# Nanobody recognition of a gamma-butyrobetaine hydroxylase-like domain

A site made mostly of β-strands poses a mixed chemical problem: a binder must cover nonpolar side chains while satisfying the backbone groups and charges beside them. Here the site belongs to a gamma-butyrobetaine hydroxylase-like N-terminal domain-containing protein from Verrucomicrobiota, and the binder is a 123-residue nanobody. All structures are computed, so every effect on binding is a prediction rather than a measurement.

Target sequence: MKPTDIQIIGEEMAIKWDNGDESFVRLAKLRKACPCAGCKGEMDVMGNLYKGPDRPYKLSSFRIRTIKYVGGYAIQPTWEDDHSSGLFAFDYLRAVADSPGDE

Starting nanobody: EVQLVESGGGLVQPGGSLTLSCAASGFDVSRATMAWYRQAPGKKRELVAGIYTYGSTKYMDSVKGRFTISRDNAKNSVYLQMNSLRAEDTAVYYCATEYWDRTETELVLEDLWGQGTLVTVSS

Modelled complex:
Amino acid sequence: MKPTDIQIIGEEMAIKWDNGDESFVRLAKLRKACPCAGCKGEMDVMGNLYKGPDRPYKLSSFRIRTIKYVGGYAIQPTWEDDHSSGLFAFDYLRAVADSPGDE
Amino acid sequence: EVQLVESGGGLVQPGGSLTLSCAASGFDVSRATMAWYRQAPGKKRELVAGIYTYGSTKYMDSVKGRFTISRDNAKNSVYLQMNSLRAEDTAVYYCATEYWDRTETELVLEDLWGQGTLVTVSS
Repeated sequence: MKPTDIQIIGEEMAIKWDNGDESFVRLAKLRKACPCAGCKGEMDVMGNLYKGPDRPYKLSSFRIRTIKYVGGYAIQPTWEDDHSSGLFAFDYLRAVADSPGDE
Repeated sequence: EVQLVESGGGLVQPGGSLTLSCAASGFDVSRATMAWYRQAPGKKRELVAGIYTYGSTKYMDSVKGRFTISRDNAKNSVYLQMNSLRAEDTAVYYCATEYWDRTETELVLEDLWGQGTLVTVSS
């Protein structure tokens, strides 16, 4: 399942999927769900969570400058704070967009 | 070449109604997301209403049920119908779009703003 259209109004991304479904996700939620090592941490070979420092967010952290489609399986946003290391595979993107909010 | 022009602002009494218009040139409003923002004195600019290319709409909570965004593709225009106006709706209202510059592998966001139209709600 992959996105056929992505649109942004204000602080919300709308995603149309190839099966006709639509998802709506706030940009802040998407940024906080960034799967890169700096945002999510990493597991070592013993299963211990190793997480880098919490990053300070700014207003620019929650605005997208570009979205790159990667290999037909993911999107890679570049945020206006220059963060671009997160690769959102389409199944993960759908799961984040459709999950209950992290308030 | 690419331009948004707002009109329809003015002075109106509380409880009154006003329709804002946004005429677009240089692009097709049916292929862009369109939105209305407002900025009151001493406040930050805030999203009021938006309309996606496929017709879905969104509104800020304080205007739900009072304001309606719509699009007229034949006139290449977007409207904001404002009913039951209150003093706190006083602001400069801006029409905006987030125009995507698309390639096969990349989307690049570009946005465009109008000059604004003043709405004053006062008795």

Numbering is sequential along each chain, with no antibody scheme applied. Each mutant is built on and compared with the template, meaning the best design so far. All mutations are in the binder.

## CDR1 and CDR2 around target Gln7 and Glu22

The predicted affinity of the Thr33Asn mutant comes out far behind the template's. In CDR1, Thr33 rests against target Gln7 and Ile9. Asparagine replaces a compact, branched side chain with a longer polar amide, which may suit that isoleucine poorly, although the mutant has no reliable placement in which to check this. Thr33 stays.

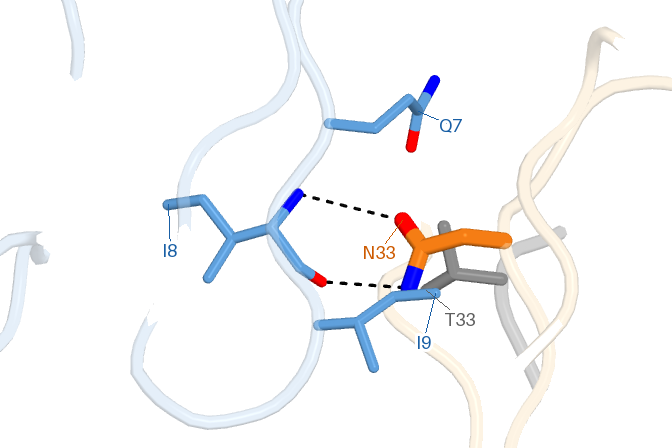
Thr33Asn is shown with the old side chain in gray, the new one in orange, and target Gln7, Ile8 and Ile9 in blue. Each close-up shows one of several predicted models, with close polar atoms joined by dashes; the text counts only contacts that most of the models share.

With Ser56Gly, interaction with the target is expected to be disfavored. Ser56 in CDR2 only grazes target Glu22, and the mutant complex cannot be modeled with confidence, so contacts explain little. Glycine may make the loop more flexible and harder to hold in its binding shape. The serine is retained.

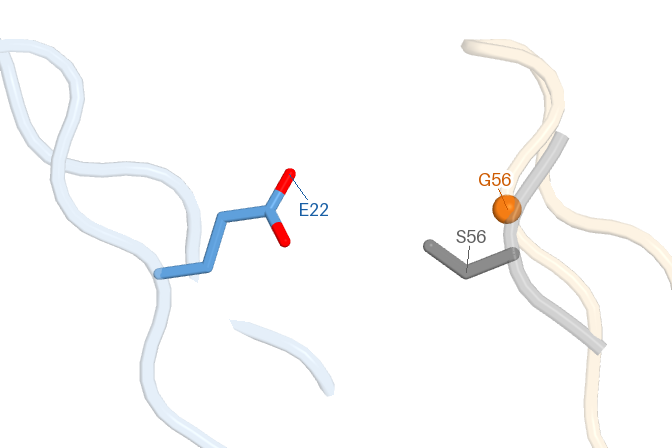
Ser56Gly is shown beside target Glu22.

## CDR2 and the CDR3 strand pairing

The computed effect of Thr53Val+Thr105Val+Leu109Ile on binding is strongly detrimental. Thr53 in CDR2 hydrogen-bonds to target Gln7 through both side chain and backbone. In CDR3, Thr105 and Leu109 pair with the backbone of target Tyr69 and Arg65, respectively, and Leu109 also meets target Ile64. The valines remove hydroxyls, while isoleucine moves a branch closer to the main chain. No dependable bound structure emerges, and the loss cannot be assigned to one mutation. None is kept.

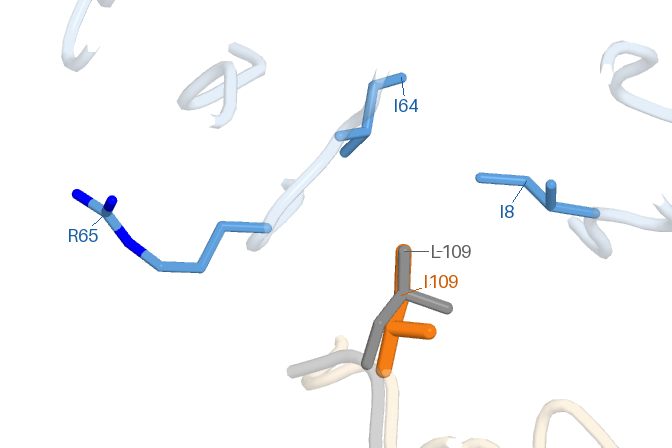
Leu109Ile is shown with target Ile8, Ile64 and Arg65.

Relative to the template, Tyr52Phe+Ser56Tyr+Leu107Val is predicted to disfavor complex formation heavily. Tyr52 in CDR2 covers target Gln7, Ile9, Ala14 and Phe24 and hydrogen-bonds to target Glu12. Leu107 in CDR3 lies against target Ile6, Ile67 and Tyr69. The mutant removes the tyrosine hydroxyl, shortens the leucine and places a large ring where Ser56 skims target Glu22. Any of these could matter, and the mutant's position on the target is uncertain. The template stands.

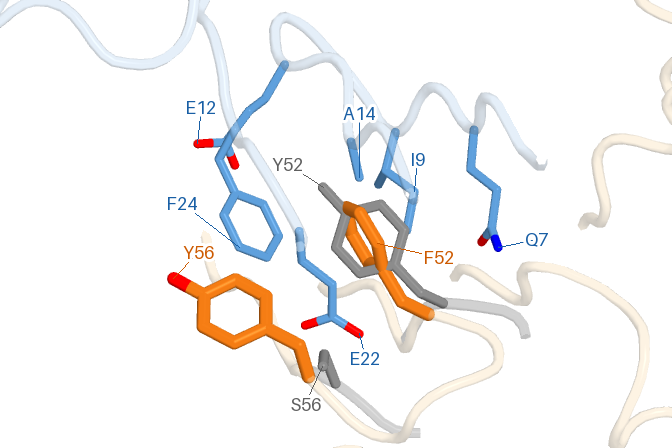
Tyr52Phe+Ser56Tyr is shown with target Gln7, Ile9, Glu12, Ala14, Glu22 and Phe24.

## CDR2 across the target's sheet

The Tyr52Arg mutant's modeled grip on the target is much looser than before. Arginine could in principle pair with target Glu12, but no credible complex results. The likely cost is the loss of a flat ring over target Ile9, Ala14 and Phe24, a nonpolar patch poorly suited to a flexible, charged side chain. Tyr52 remains.

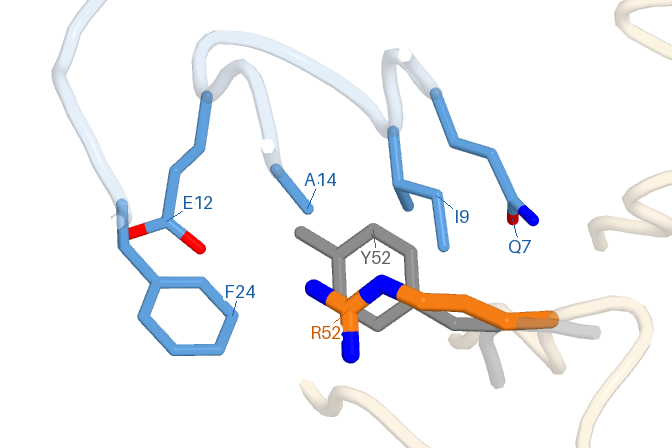
Tyr52Arg is shown with target Gln7, Ile9, Glu12, Ala14 and Phe24.

Under Tyr54Trp, predicted binding is much better. Tyr54 in CDR2 contacts target Gln7 and Glu22. Tryptophan keeps these, extends to target Asp5, Ala14 and Lys16, and hydrogen-bonds to Glu22, as binder Ser56 now also does. The indole seems to suit this mixed surface by combining a broader face with a hydrogen-bond donor. This mutant becomes the template.

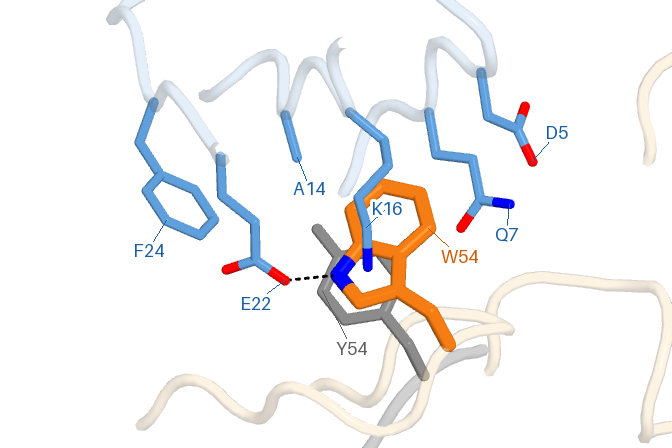
Tyr54Trp is shown with target Asp5, Gln7, Ala14, Lys16, Glu22 and Phe24.

## Around target Ile9

Set against the new template, Gly50Phe falls far behind in computed affinity. Gly50 in CDR2 hardly reaches target Ile9, whereas phenylalanine presses against it. Binder Ala35 also gains contact with Ile9, but Tyr52 loses it. Binder Thr53 exchanges its hydrogen bonding to target Gln7 for target Asp5, while Thr33 picks up Gln7. The ring appears to displace useful neighbors, so the added contact may cost more than it supplies. Gly50 is kept.

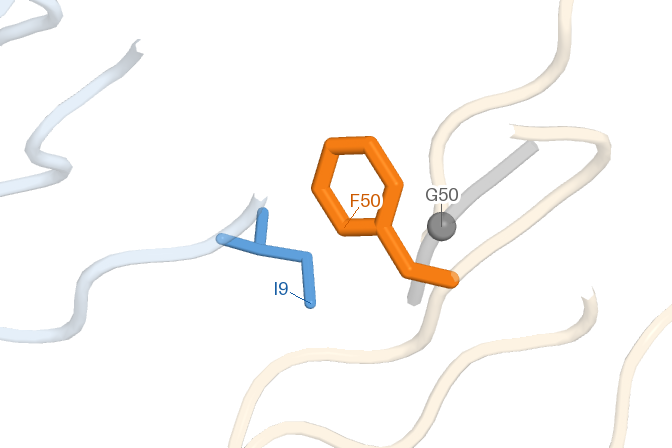
Gly50Phe is shown next to target Ile9.

With Glu98Trp, interaction with the target is expected to be favored. Glu98 in CDR3 contacts target Ile8, while tryptophan spans target Ile8, Ile9 and Gly10. An aromatic face plausibly matches this nonpolar stretch better than a carboxylate does. The gain comes even though binder Tyr52 loses contact with target Gln7 and Thr53 shifts its hydrogen bonding from Gln7 to target Asp5. Trp98 joins Trp54 in the template.

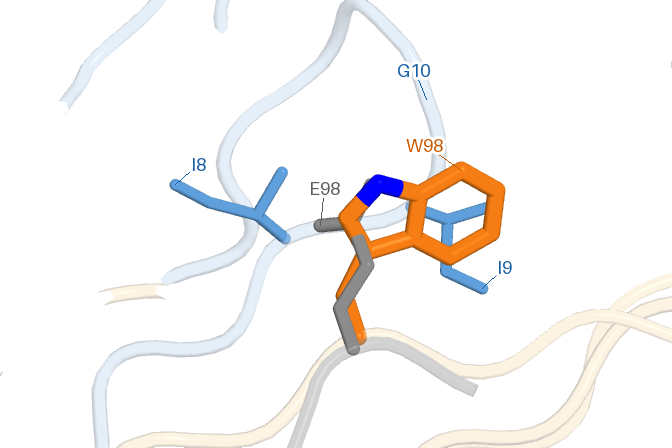
Glu98Trp is shown with target Ile8, Ile9 and Gly10.

## The strands bearing target Gln7 and Thr66

The predicted effect of Thr33Ala+Thr53Ser+Glu106Thr on binding is roughly neutral. Ala33 gives up threonine's hydrogen bond to target Gln7 but sits against Gln7 and Ile9. Ser53 keeps the bond to target Asp5 and adds bonding to Gln7, which the backbone of binder Arg31 also engages. In CDR3, Thr106 touches target Thr66 without glutamate's hydrogen bond. Binder Leu107 and Trp54 lose packing against target Ile67 and Glu22, respectively. Gains and losses may cancel, and the template is unchanged.

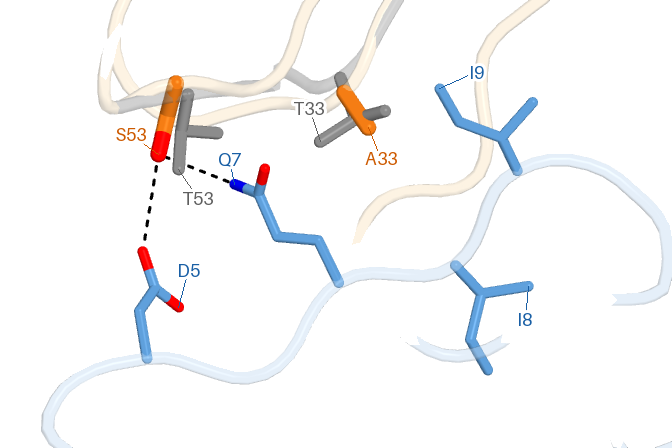
Thr33Ala+Thr53Ser is shown with target Asp5, Gln7, Ile8 and Ile9.

Relative to the template, Leu107Phe strongly disfavors complex formation in the model. Phenylalanine preserves the backbone bond to target Ile67 and the contact with target Tyr69, but loses leucine's fit against Ile67. Binder Trp98 also lets go of target Ile8 and Gly10, and Glu106 loses its hydrogen bond to target Thr66. New contacts with target Ile9 and Lys68 do not compensate. The rigid ring probably unsettles the seating of CDR3, and Leu107 stays.

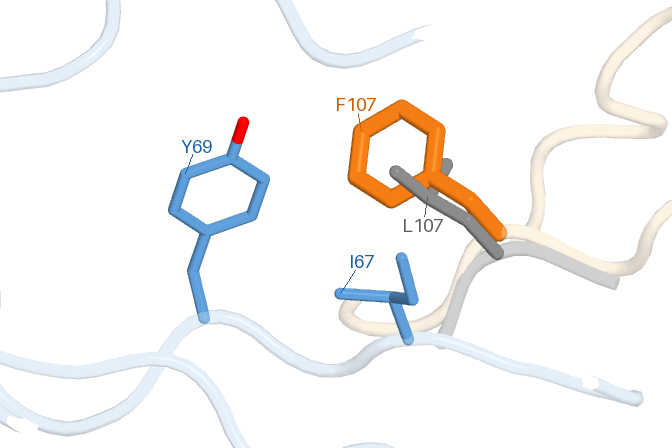
Leu107Phe is shown with target Ile67 and Tyr69.

The predicted grip of Ala35Phe+Thr53Leu+Trp54Leu is far looser than the template's. Ala35 in CDR1 just brushes target Ile9, where phenylalanine may lack room. Leu53 cannot supply threonine's side-chain bond to target Asp5, and Leu54 has neither the indole's breadth nor its donor for target Glu22. These explanations remain unseparated, and the mutant lacks a trustworthy bound model. All three mutations are dropped.

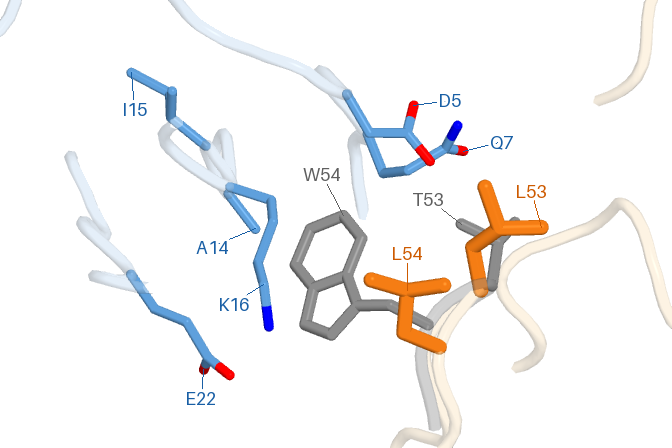
Thr53Leu+Trp54Leu is shown with the mutant laid onto the earlier design's pose, beside target Asp5, Gln7, Ala14, Ile15, Lys16 and Glu22.

## CDR3 beside target Thr66 and Lys68

The computed affinity of Glu106Thr alone comes out behind the template's. Threonine still touches target Thr66, but the hydrogen bond disappears, as does the packing of binder Leu107 against target Ile67. Threonine may be too short to replace the carboxylate. Since the same mutation breaks even alongside Thr33Ala+Thr53Ser, that pair probably offsets its cost. Glu106 is retained.

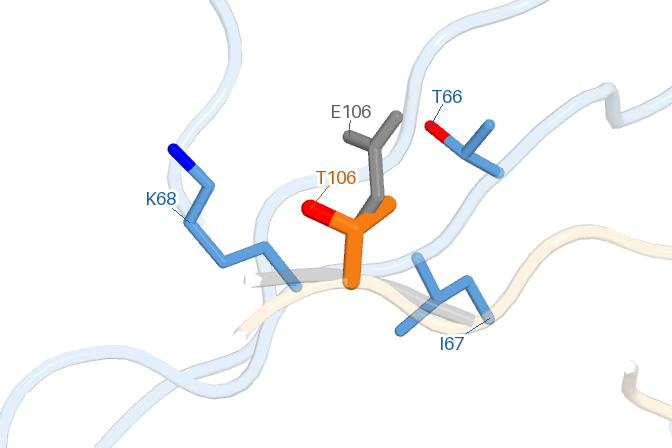
Glu106Thr is shown with target Thr66, Ile67 and Lys68.

With Thr105Gly, interaction with the target is expected to be essentially unaffected. Although Thr105 pairs with the backbone of target Tyr69 in the starting design, in this template it only skirts target Lys68. Glycine does likewise, and binder Glu106 gains contact with that lysine. The side chain at 105 seems to contribute little, and the template keeps its threonine.

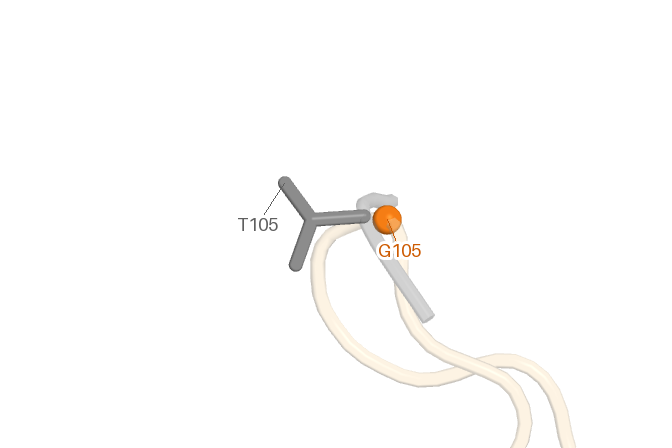
Thr105Gly is shown with no target residue close enough to be drawn.

The modeled effect of Glu106Ser on binding is detrimental. Glutamate both lies against target Thr66 and hydrogen-bonds to it, whereas serine makes only glancing contact with target Thr66, Ile67 and Lys68. Both short hydroxyl side chains thus fare worse here, suggesting that glutamate's reach or its carboxylate matters. Glu106 again stays.

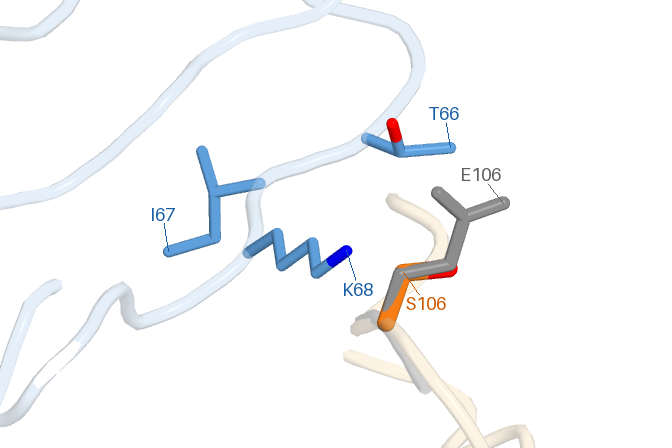
Glu106Ser is shown with target Thr66, Ile67 and Lys68.

## Around target Gln7, Phe24 and Arg63

Relative to the template, Thr33Ala+Thr53Ser+Asp111Glu is predicted to favor complex formation. Ala33 again rests on target Gln7 and Ile9, Ser53 bonds to target Asp5 and Gln7, and the binder Arg31 backbone reaches Gln7. Smaller side chains may let the loops settle around that glutamine. In CDR3, Asp111 has no persistent partner in this template, while the longer Glu111 recovers the salt bridge to target Arg63 seen in the starting design. Binder Trp54 loses packing against target Glu22 but keeps its hydrogen bond. No mutation can take sole credit, and all three enter the template.

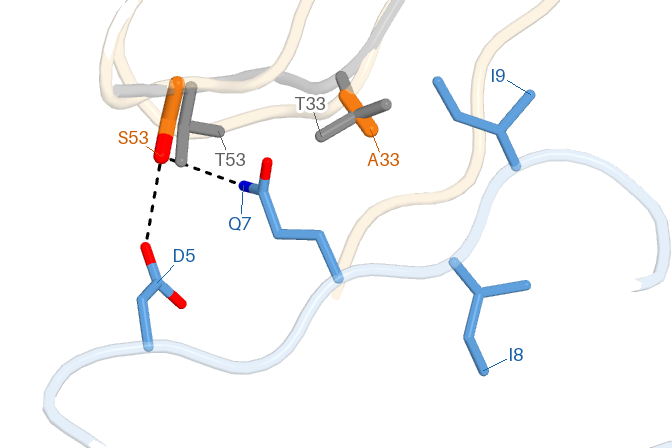
Thr33Ala+Thr53Ser is shown beside target Asp5, Gln7, Ile8 and Ile9.

The computed grip of Ala32Val+Tyr52Met+Ser56Thr is about as tight as before. Position 32 in CDR1 remains at the fringe of target Gln7. Met52 keeps tyrosine's contacts with target Ile9 and Phe24 but gives up Gln7 and Ala14. Thr56 preserves the hydrogen bond to target Glu22 and adds packing against Glu22 and Phe24. Elsewhere, binder Ala35 gains target Ile9 as framework Leu47 loses it, and binder Trp54 and Lys58 reach target Ile15 and Phe24, respectively. Redistributed nonpolar contact may make up for the missing ring. The mutations are not adopted.

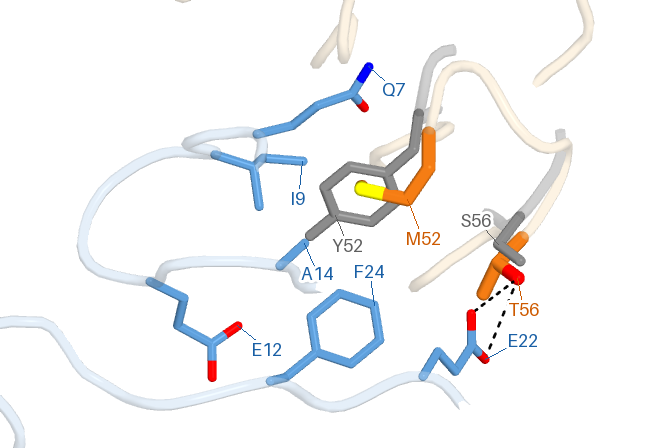
Tyr52Met+Ser56Thr is shown with target Gln7, Ile9, Glu12, Ala14, Glu22 and Phe24.

Under Ser53Ala, predicted binding is about the same. Alanine loses the side-chain hydrogen bonds to target Asp5 and Gln7 but keeps the backbone bond to Gln7. The hydroxyl therefore seems dispensable, perhaps because its bonds merely replace those it would make with water. Small size and backbone placement may matter more. Ser53 remains.

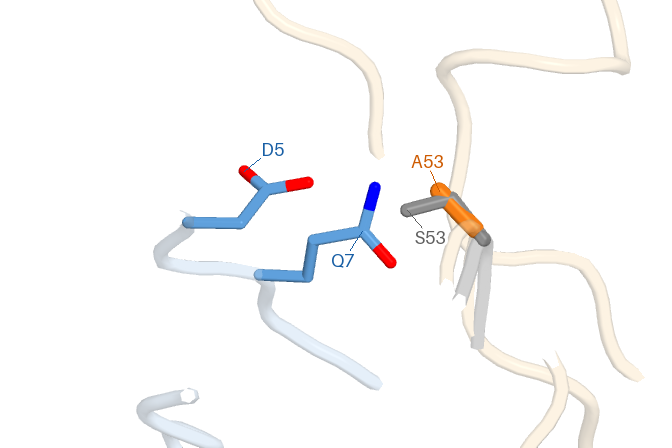
Ser53Ala is shown with target Asp5 and Gln7.

## The interface as a whole

The best design carries Thr33Ala+Thr53Ser+Tyr54Trp+Glu98Trp+Asp111Glu. It is predicted to bind far better than the starting nanobody, and its interface is modeled with confidence.

Final nanobody: EVQLVESGGGLVQPGGSLTLSCAASGFDVSRAAMAWYRQAPGKKRELVAGIYSWGSTKYMDSVKGRFTISRDNAKNSVYLQMNSLRAEDTAVYYCATWYWDRTETELVLEELWGQGTLVTVSS

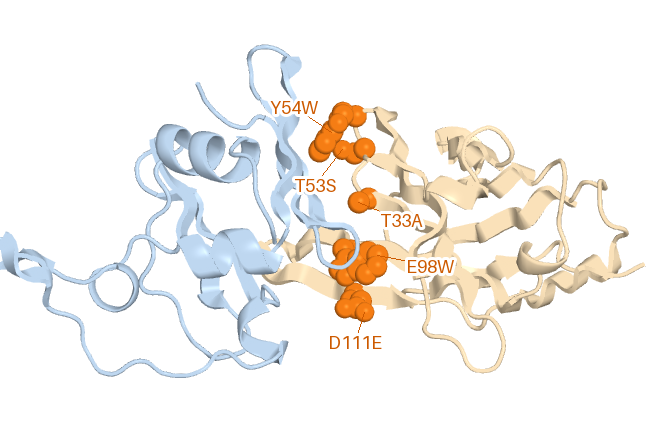
The whole final complex is shown with the target in pale blue, the binder in pale orange, and side chains that differ from the start as orange spheres.

The predictions favor broad aromatic side chains at two binder positions: Trp54 across the mixed surface around target Ala14, Lys16 and Glu22, and Trp98 over target Ile8 to Gly10. At binder position 52 they favor nonpolar cover for target Ile9 and Phe24, supplied by tyrosine or, with accompanying mutations, methionine. Around target Gln7, they favor small residues at binder positions 33 and 53, with no apparent need for a hydroxyl at 53.

In CDR3, the favored arrangement pairs the backbones of Leu107 and Leu109 with target Ile67 and Arg65. Long acidic side chains flank this pairing, with Glu106 reaching target Thr66 and Glu111, tested only in combination, reaching target Arg63.

The predictions argue against phenylalanine at binder position 50 or 107, arginine at 52, asparagine at 33, glycine at 56, and serine or threonine at 106. Added bulk is favored where it widens coverage of the target while leaving neighboring nonpolar contacts largely in place.